The target, the uncharacterized 12 kDa protein of insertion element IS629 from Shigella sonnei: MTKNTRFSPEVRQRAVRMVLESQGEYDSQWATICSIAPKIGCTPETLRVRVRQHERDTGGGDGGLTTAERQRLKELERENRELRRSNDILRQASAYFAKAEFDRLWKK

The starting design, a 91-residue minibinder: SMEELFKAFAEFYNDLAEVAKASKKKVLKKKISQMHDLMDAHLGLLLEYAEKVKEGGEEAEKEVKKLRKKIKKIKKKEFKLLKEIVKEVNS

Backbone model:
């Protein structure tokens, strides 16, 4: 398994955005890609492919989130935290009930 | 083992305490307090059960049967309350 998966899809997408945001700092998009790609553990050509994919998918700009999308993202983040908390409670409860079985009390 | 039981008790007890501290919902805090009470009673019954199993004999066996019934009942109450707590966290 290659180690480029050490960086999540979110980190790689951040790298694509860094290329697009940093183009004024370098002579060309390719120069920008060559500077950034080693930092995320991929080849310049791999990053270039993803930058081109992003430009095709978005029409070439950082559109940002609409107000409605931002609100929905906040709601989903809240739900995610609540579901994670419920999962933690259930996991701890499961451990407690498993250890509280009186058939197991004296064997371990 | 008893050590594993005490560890699991403490982790669950403390996790619920942290949930209660972080919440502004009075209903959730009350249900967690009720769960802590049931857990305390449940642990007490388990310790009594362990002592009676060690004693042995016909009188101890009669008490073990009574304790098994009490433990079964309190586990049902704990499970029911757990579902209510989870529902309240997700609400």
């Amino acid at each position: 398994m290659t180690k480029n998966t050490r960086f999540s899809p979110e980190v790689r997408q951040r790298a694509v955005r860094m290329v697009l945001e940093s183009q004024g700092e370098y002579d060309s998009q390719w120069a920008t890609i060559c500077s950034i790609a080693p930092k995320i553990g991929c080849t310049p050509e791999t990053l270039r492919v993803r930058v081109r994919q992003h430009e095709r998918d978005t029409g070439g700009g950082d559109g940002g989130l609409t107000t409605a999308e931002r609100q929905r993202l906040k709601e989903l983040e809240r739900e995610n935290r609540e579901l994670r908390r419920s999962n933690d409670i259930l996991r701890q409860a499961s451990a407690y009930f498993a250890k509280a079985e009186f058939d197991r009390l004296w064997k371990k | 083992s008893m050590e594993e039981l005490f560890k699991a008790f403490a982790e669950f007890y403390n996790d619920l305490a942290e949930v209660a501290k972080a919440s502004k919902k009075k209903v959730l805090k009350k249900k967690i307090s009720q769960m802590h009470d049931l857990m305390d009673a449940h642990l007490g019954l388990l310790l009594e059960y362990a002592e009676k199993v060690k004693e042995g004999g016909e009188e101890a066996e009669k008490e073990v049967k009574k304790l098994r019934k009490k433990i079964k009942k309190i586990k049902k109450k704990e499970f029911k309350l757990l579902k209510e707590i989870v529902k309240e966290v997700n609400s």

The binder's three helices meet the target's last helix and the tail beyond it. This site runs from R85 through nonpolar I89, L90 and A93 to aromatic Y96, F97, F102 and W106, with polar residues such as D88, Q92 and K99 interspersed. All structures and binding changes here are computed from modelled interfaces, not measured.

Each round mutates the parent, the best binder so far.

## Round 1: F9A and D15L

In binder helix 1, F9 lies against target Y96 and D15 against target Q92. What follows from F9A with D15L?

The modelled interaction gets stronger, and this design becomes the parent. A9 still meets Y96, while L15 reaches target D88, I89 and Q92. Leucine plausibly covers I89 and removes a negative charge near D88, though either mutation could be responsible.

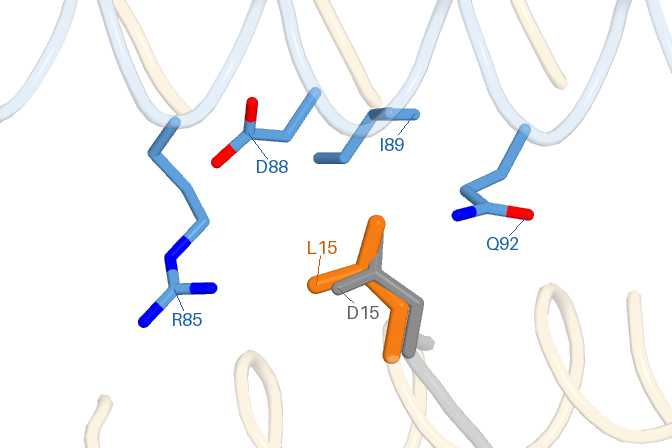
D15L, with the old side chain gray, the new one orange, and target R85, D88, I89 and Q92 blue. These views use one predicted model apiece and draw its polar contacts as dashes; the text goes by what most predictions agree on, which may be fewer bonds.

## Round 2: L15K and A60S

Binder L15 touches target D88, I89 and Q92, while A60 in helix 3 has no lasting target contact. How do L15K and A60S fare?

Predicted binding is about level, so the parent stays. K15 keeps those neighbours and forms a salt bridge with D88. Its long carbon chain may stand in for leucine.

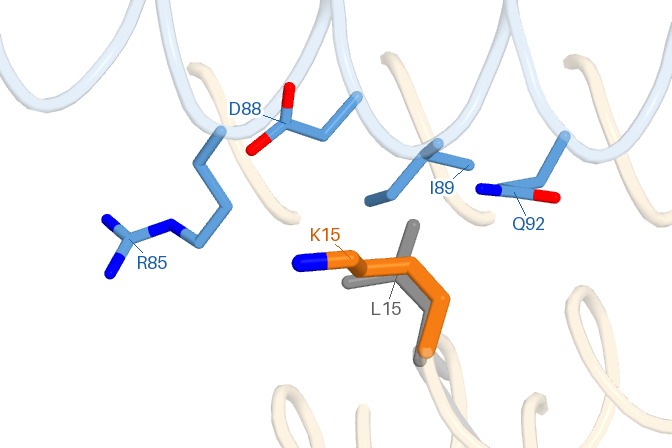
L15K beside target R85, D88, I89 and Q92.

## Round 3: F12Y

F12, in binder helix 1, nestles against target Q92, A93 and Y96. What does the added hydroxyl of F12Y do?

It gives a far poorer predicted binder, which is dropped. The complex cannot be modelled reliably. One inference is that the ring's snug site has no room or hydrogen-bond partner for a hydroxyl.

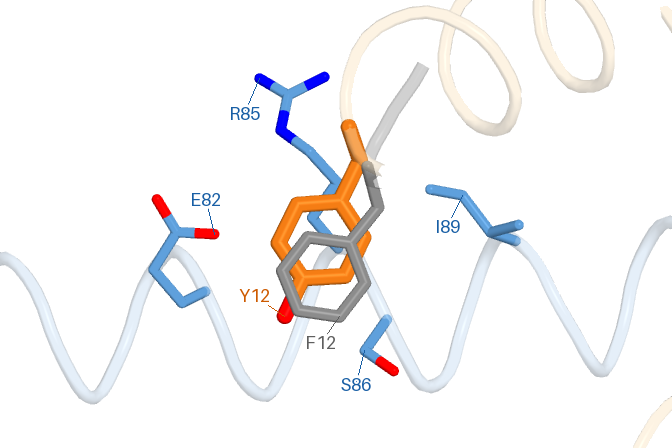
F12Y, with the old binder laid onto the new pose, near target E82, R85, S86 and I89.

## Round 4: F79K

F79, in binder helix 3, only grazes target F97. What happens when F79K puts a charge there?

The modelled interaction gets much weaker, and the parent stands. No dependable pose emerges. Lysine may be unwelcome beside an aromatic surface, or may disturb the binder's own packing.

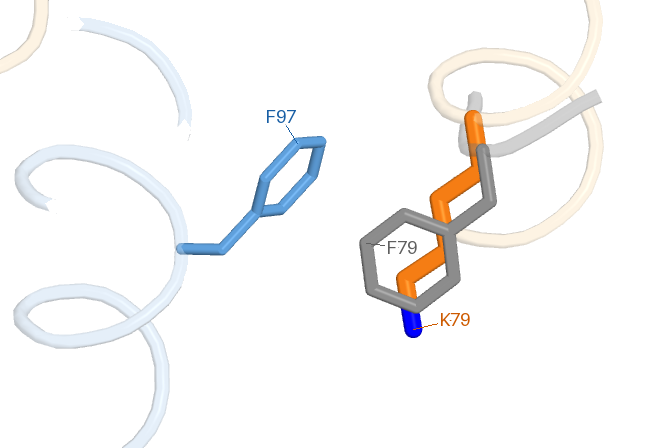
F79K beside target F97.

## Round 5: E4D

Binder E4, early in helix 1, rests on target K99 and forms a salt bridge with it. Does shortening it through E4D matter?

Predicted binding hardly moves, and E4 is retained. D4 touches K99 without the salt bridge, while binder S1 gains contacts with target D103 and K108. The bridge seems dispensable or readily offset.

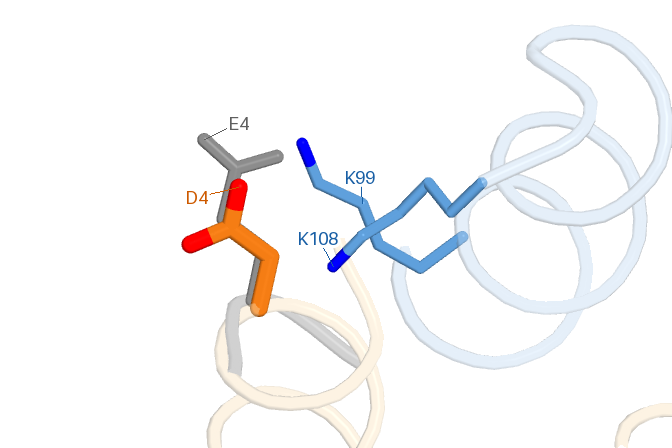
E4D near target K99 and K108.

## Round 6: M39V

From binder helix 2, M39 leans on target Y96. How does the shorter, branched side chain of M39V compare?

The two are about equal in predicted binding, so methionine stays. V39 still meets Y96, and binder A8 picks up target Y96 and K99. A smaller nonpolar residue apparently suffices.

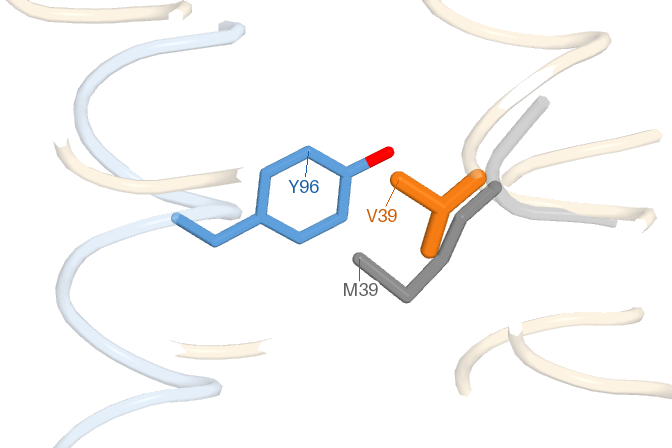
M39V beside target Y96.

## Round 7: F12Y and E78Y

Binder F12 contacts target Q92, A93 and Y96. E78, in helix 3, touches target Y96 and F97 and hydrogen-bonds to the former. What comes of pairing F12Y with E78Y?

The result is a far poorer predicted binder and is set aside. Its placement is too uncertain to describe. F12Y behaves this way alone, so little can be learned about E78Y.

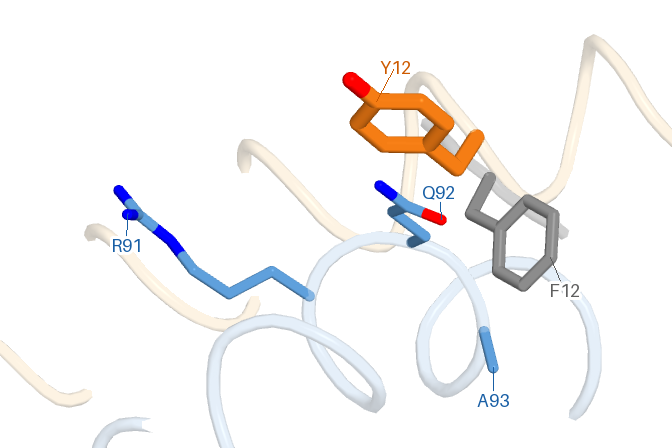
F12Y, with the old binder overlaid on the new pose, near target R91, Q92 and A93.

## Round 8: L15K and F79K

Binder L15 covers target D88, I89 and Q92, and F79 brushes target F97. How do L15K and F79K act together?

The modelled interaction gets weaker, and neither is kept. K15 again pairs with D88 and K79 lies along F97, but binder L82 loses target L90. Earlier rounds point to F79K as the likelier cause, though the contacts do not establish why the loss is milder here.

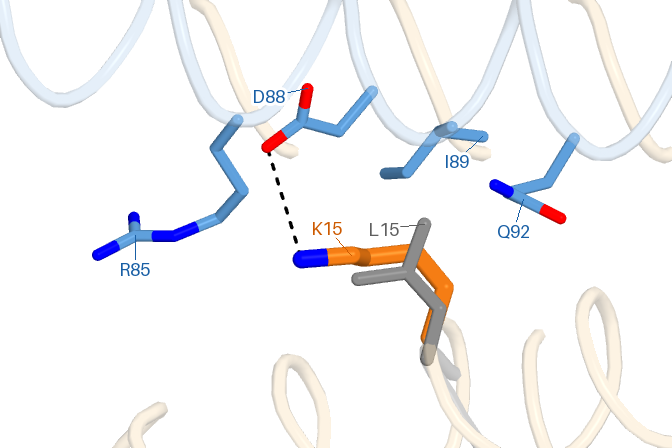
L15K among target R85, D88, I89 and Q92.

## Round 9: I85M

Binder I85, in helix 3, makes only glancing contact with target I89. What is the effect of I85M?

Predicted binding falls sharply, and isoleucine stays. With no trustworthy pose, contacts cannot explain this. Isoleucine's branched shape may help hold the binder's helices together.

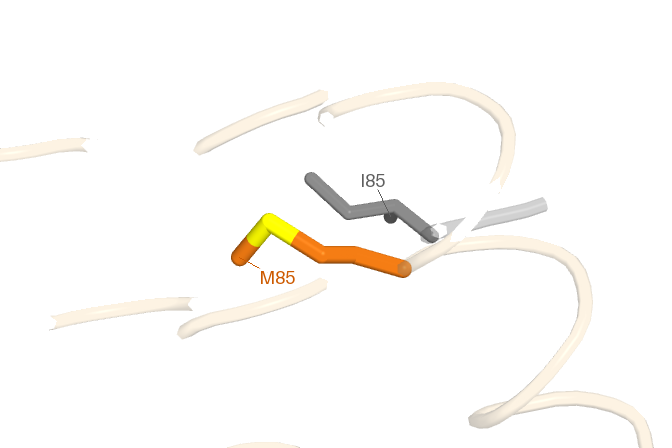
I85M, with the old binder laid onto the new pose and no target residue close enough to draw.

## Round 10: L46M and N90H

Binder L46, in helix 2, sits against target A100 and F102, and binder N90, in helix 3, hydrogen-bonds to target S86. What do L46M and N90H bring?

The modelled interaction is much the same, leaving the parent in place. M46 trades F102 for target W106, and H90 preserves the bond to S86. Contacts gained and lost elsewhere may cancel out.

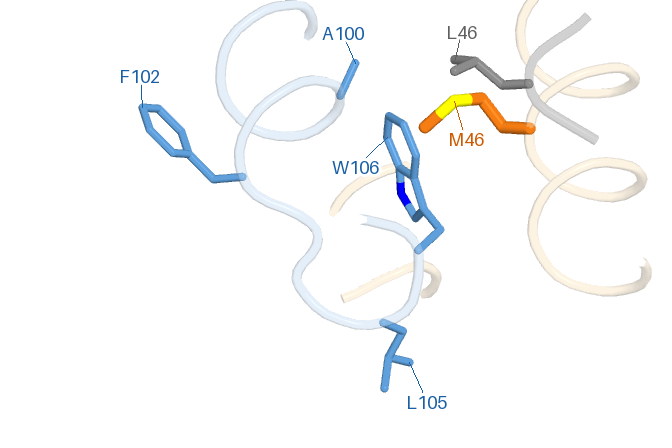
L46M with target A100, F102, L105 and W106.

## Round 11: E4W

Binder E4 pairs its charge with target K99. What if E4W puts a large aromatic ring there?

This is a poorer predicted binder and is discarded. W4 touches K99 but cannot form the salt bridge. Since E4D loses that bridge at little cost, tryptophan's bulk or lack of negative charge is the likelier cause.

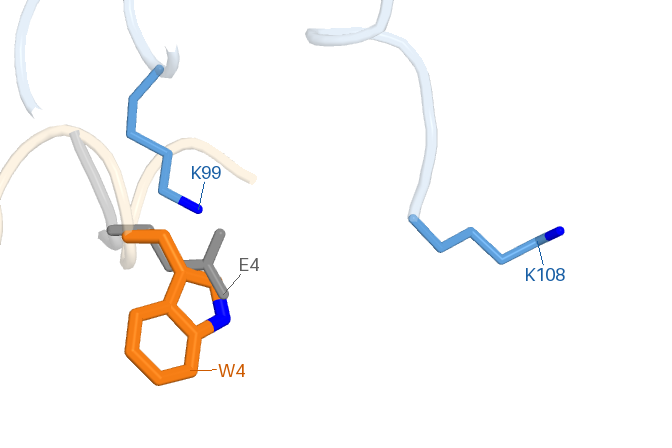
E4W near target K99 and K108.

## Round 12: L5M and R68E

Binder L5, in helix 1, meets target Y96, K99 and A100, while R68, in helix 3, meets target F102. Where do L5M and R68E lead?

Predicted binding holds steady, and the parent is unchanged. M5 exchanges Y96 for target L105. E68 still touches F102, suggesting that this contact depends more on the carbon chain than on the charge.

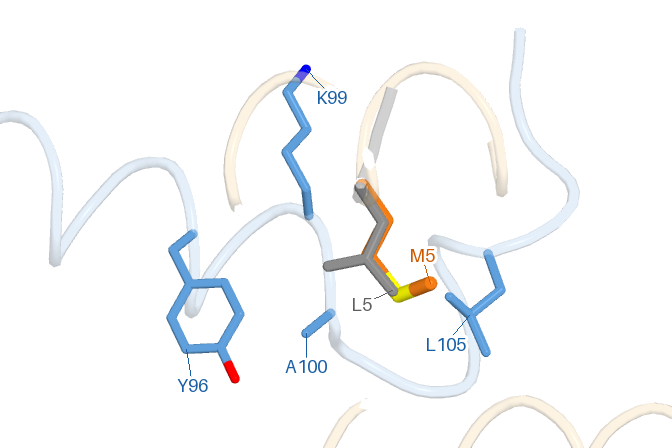
L5M with target Y96, K99, A100 and L105.

## Round 13: A22S and F79M

Binder A22, in helix 1, has no steady partner on the target, and F79 just reaches target F97. How does the design respond to A22S and F79M?

It is a better predicted binder and becomes the parent. M79 settles against F97, while S22 skims target R85. Flexible methionine may fit the ring more closely than phenylalanine does, but neither mutation is tested alone.

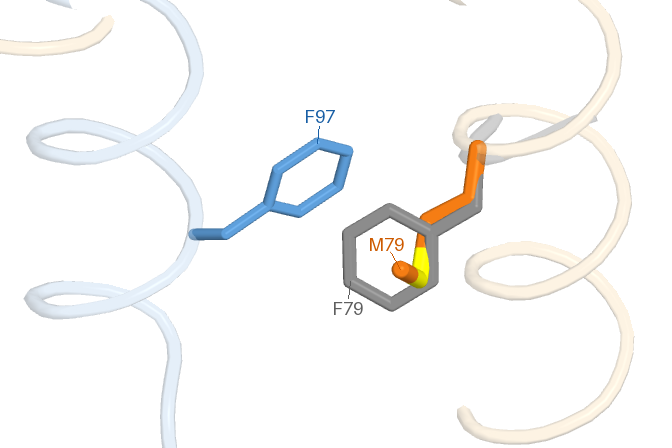
F79M beside target F97.

## Round 14: E11Q and Y49Q

Binder E11, in helix 1, grazes target Q92, and Y49, in helix 2, spans target F102, L105 and W106. What do E11Q and Y49Q change?

Very little in predicted binding, so neither is adopted. Q11 still grazes Q92, and Q49 keeps only F102. Gains elsewhere, including a hydrogen bond from binder S22 to target R85, may compensate, or the tail contacts may count for little.

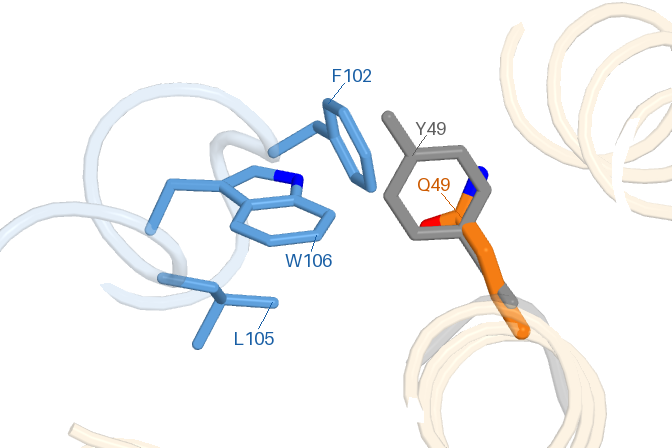
Y49Q with target F102, L105 and W106.

## Round 15: E78Y and M79L

Binder E78 hydrogen-bonds to target Y96, and both E78 and M79 touch target F97. How do E78Y and M79L perform?

The modelled interaction gets weaker, and the parent remains. Both new residues reach F97, but the bond to Y96 disappears, as does binder M39's contact with it. That disruption may explain the loss, although leucine could contribute.

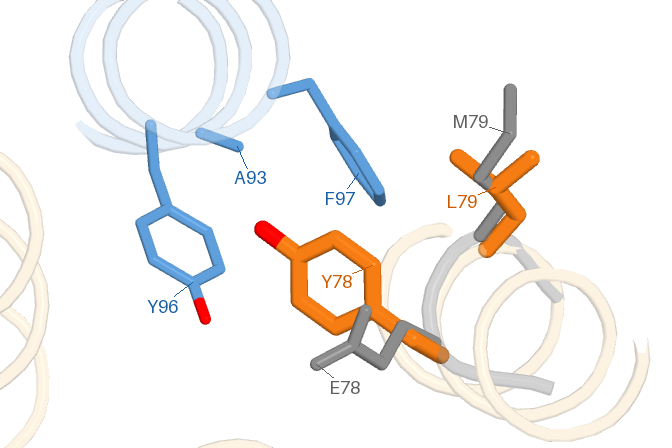
E78Y and M79L near target A93, Y96 and F97.

## Round 16: M39Q

Binder M39 offers target Y96 a nonpolar surface. What happens with M39Q, similar in length but polar?

A poorer predicted binder results, so M39 stays. Q39 still touches Y96, while binder V19 loses target I89 amid other shifts. Given that valine is tolerated in an earlier parent, polarity seems to matter more than size.

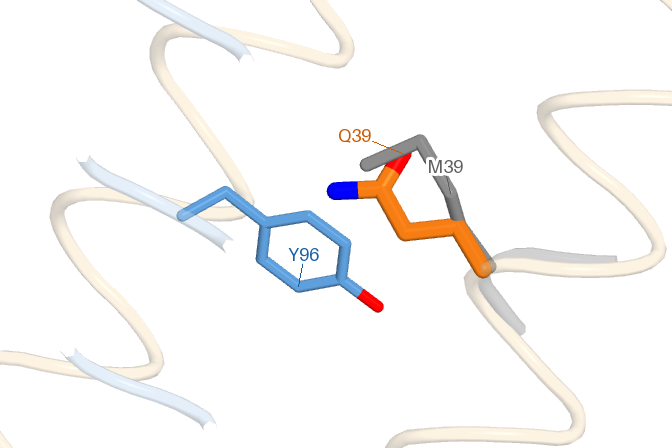
M39Q beside target Y96.

## Round 17: L16Y and M79V

Binder L16, in helix 1, lightly touches target I89, and M79 rests on target F97. What is the result of L16Y with M79V?

The modelled interaction becomes far weaker, and both are dropped. No reliable pose is found. Tyrosine might crowd the binder's helices, or valine might fall short of F97, but the effects cannot be separated.

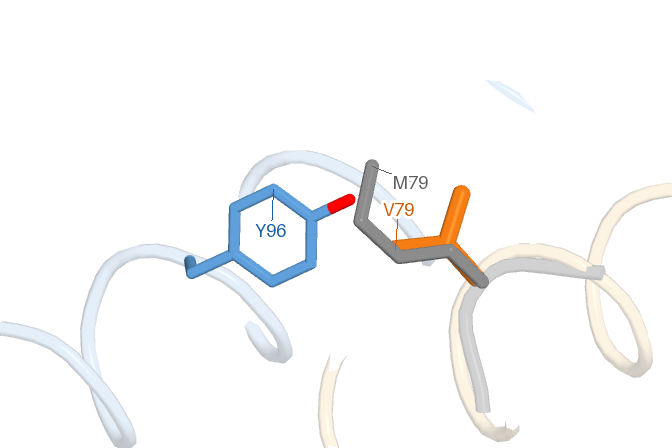
M79V, with the old binder overlaid on the new pose, near target Y96.

## Round 18: Y13R

Y13, in binder helix 1, makes no consistent contact with the target. What does Y13R do?

It gives a slightly better predicted binder and is kept. R13 has no steady target contact either, but binder L16 now sits against target I89. The effect may be indirect, through a small adjustment of helix 1.

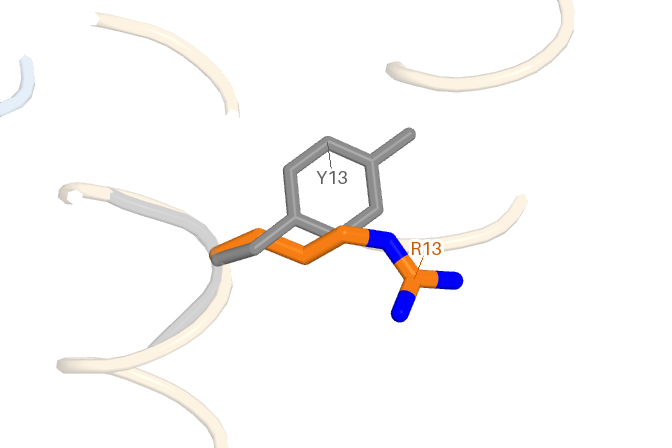
Y13R, with no target residue close enough to draw.

## What the predictions favor

The best design overall carries F9A, Y13R, D15L, A22S and F79M: SMEELFKAAAEFRNLLAEVAKSSKKKVLKKKISQMHDLMDAHLGLLLEYAEKVKEGGEEAEKEVKKLRKKIKKIKKKEMKLLKEIVKEVNS

It is a far better predicted binder than the starting design, and its interface is modelled with moderate confidence.

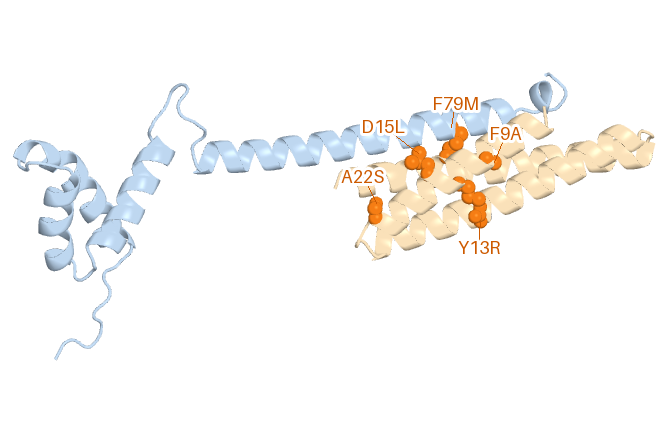
The final complex, with the target pale blue, the binder pale orange and side chains that differ from the start as orange spheres.

The predictions favor a largely nonpolar face along the target helix. Binder F12 sits against target Q92, A93 and Y96, and binder L15, L16 and V19 cover target I89. Position 15 appears to accept lysine as well as leucine. Target Y96 is best served by a nonpolar residue at binder position 39, methionine or valine, and receives hydrogen bonds from binder H42 and E78. Binder M79 meets target F97, and binder L82 and V86 cover target L90.

The edges look more forgiving: binder positions 5, 46, 49, 68 and 90 tolerate the paired mutations tried, and position 4 takes either acidic residue opposite target K99.

In the binder, the predictions argue against tyrosine at 12, lysine at 79, methionine at 85, glutamine at 39 and tryptophan at 4. Tyrosine at 16 or 78 and leucine or valine at 79 are suspect, though only tested alongside other mutations. Even nonpolar residues that scarcely reach the target deserve care, since they may support the face that does.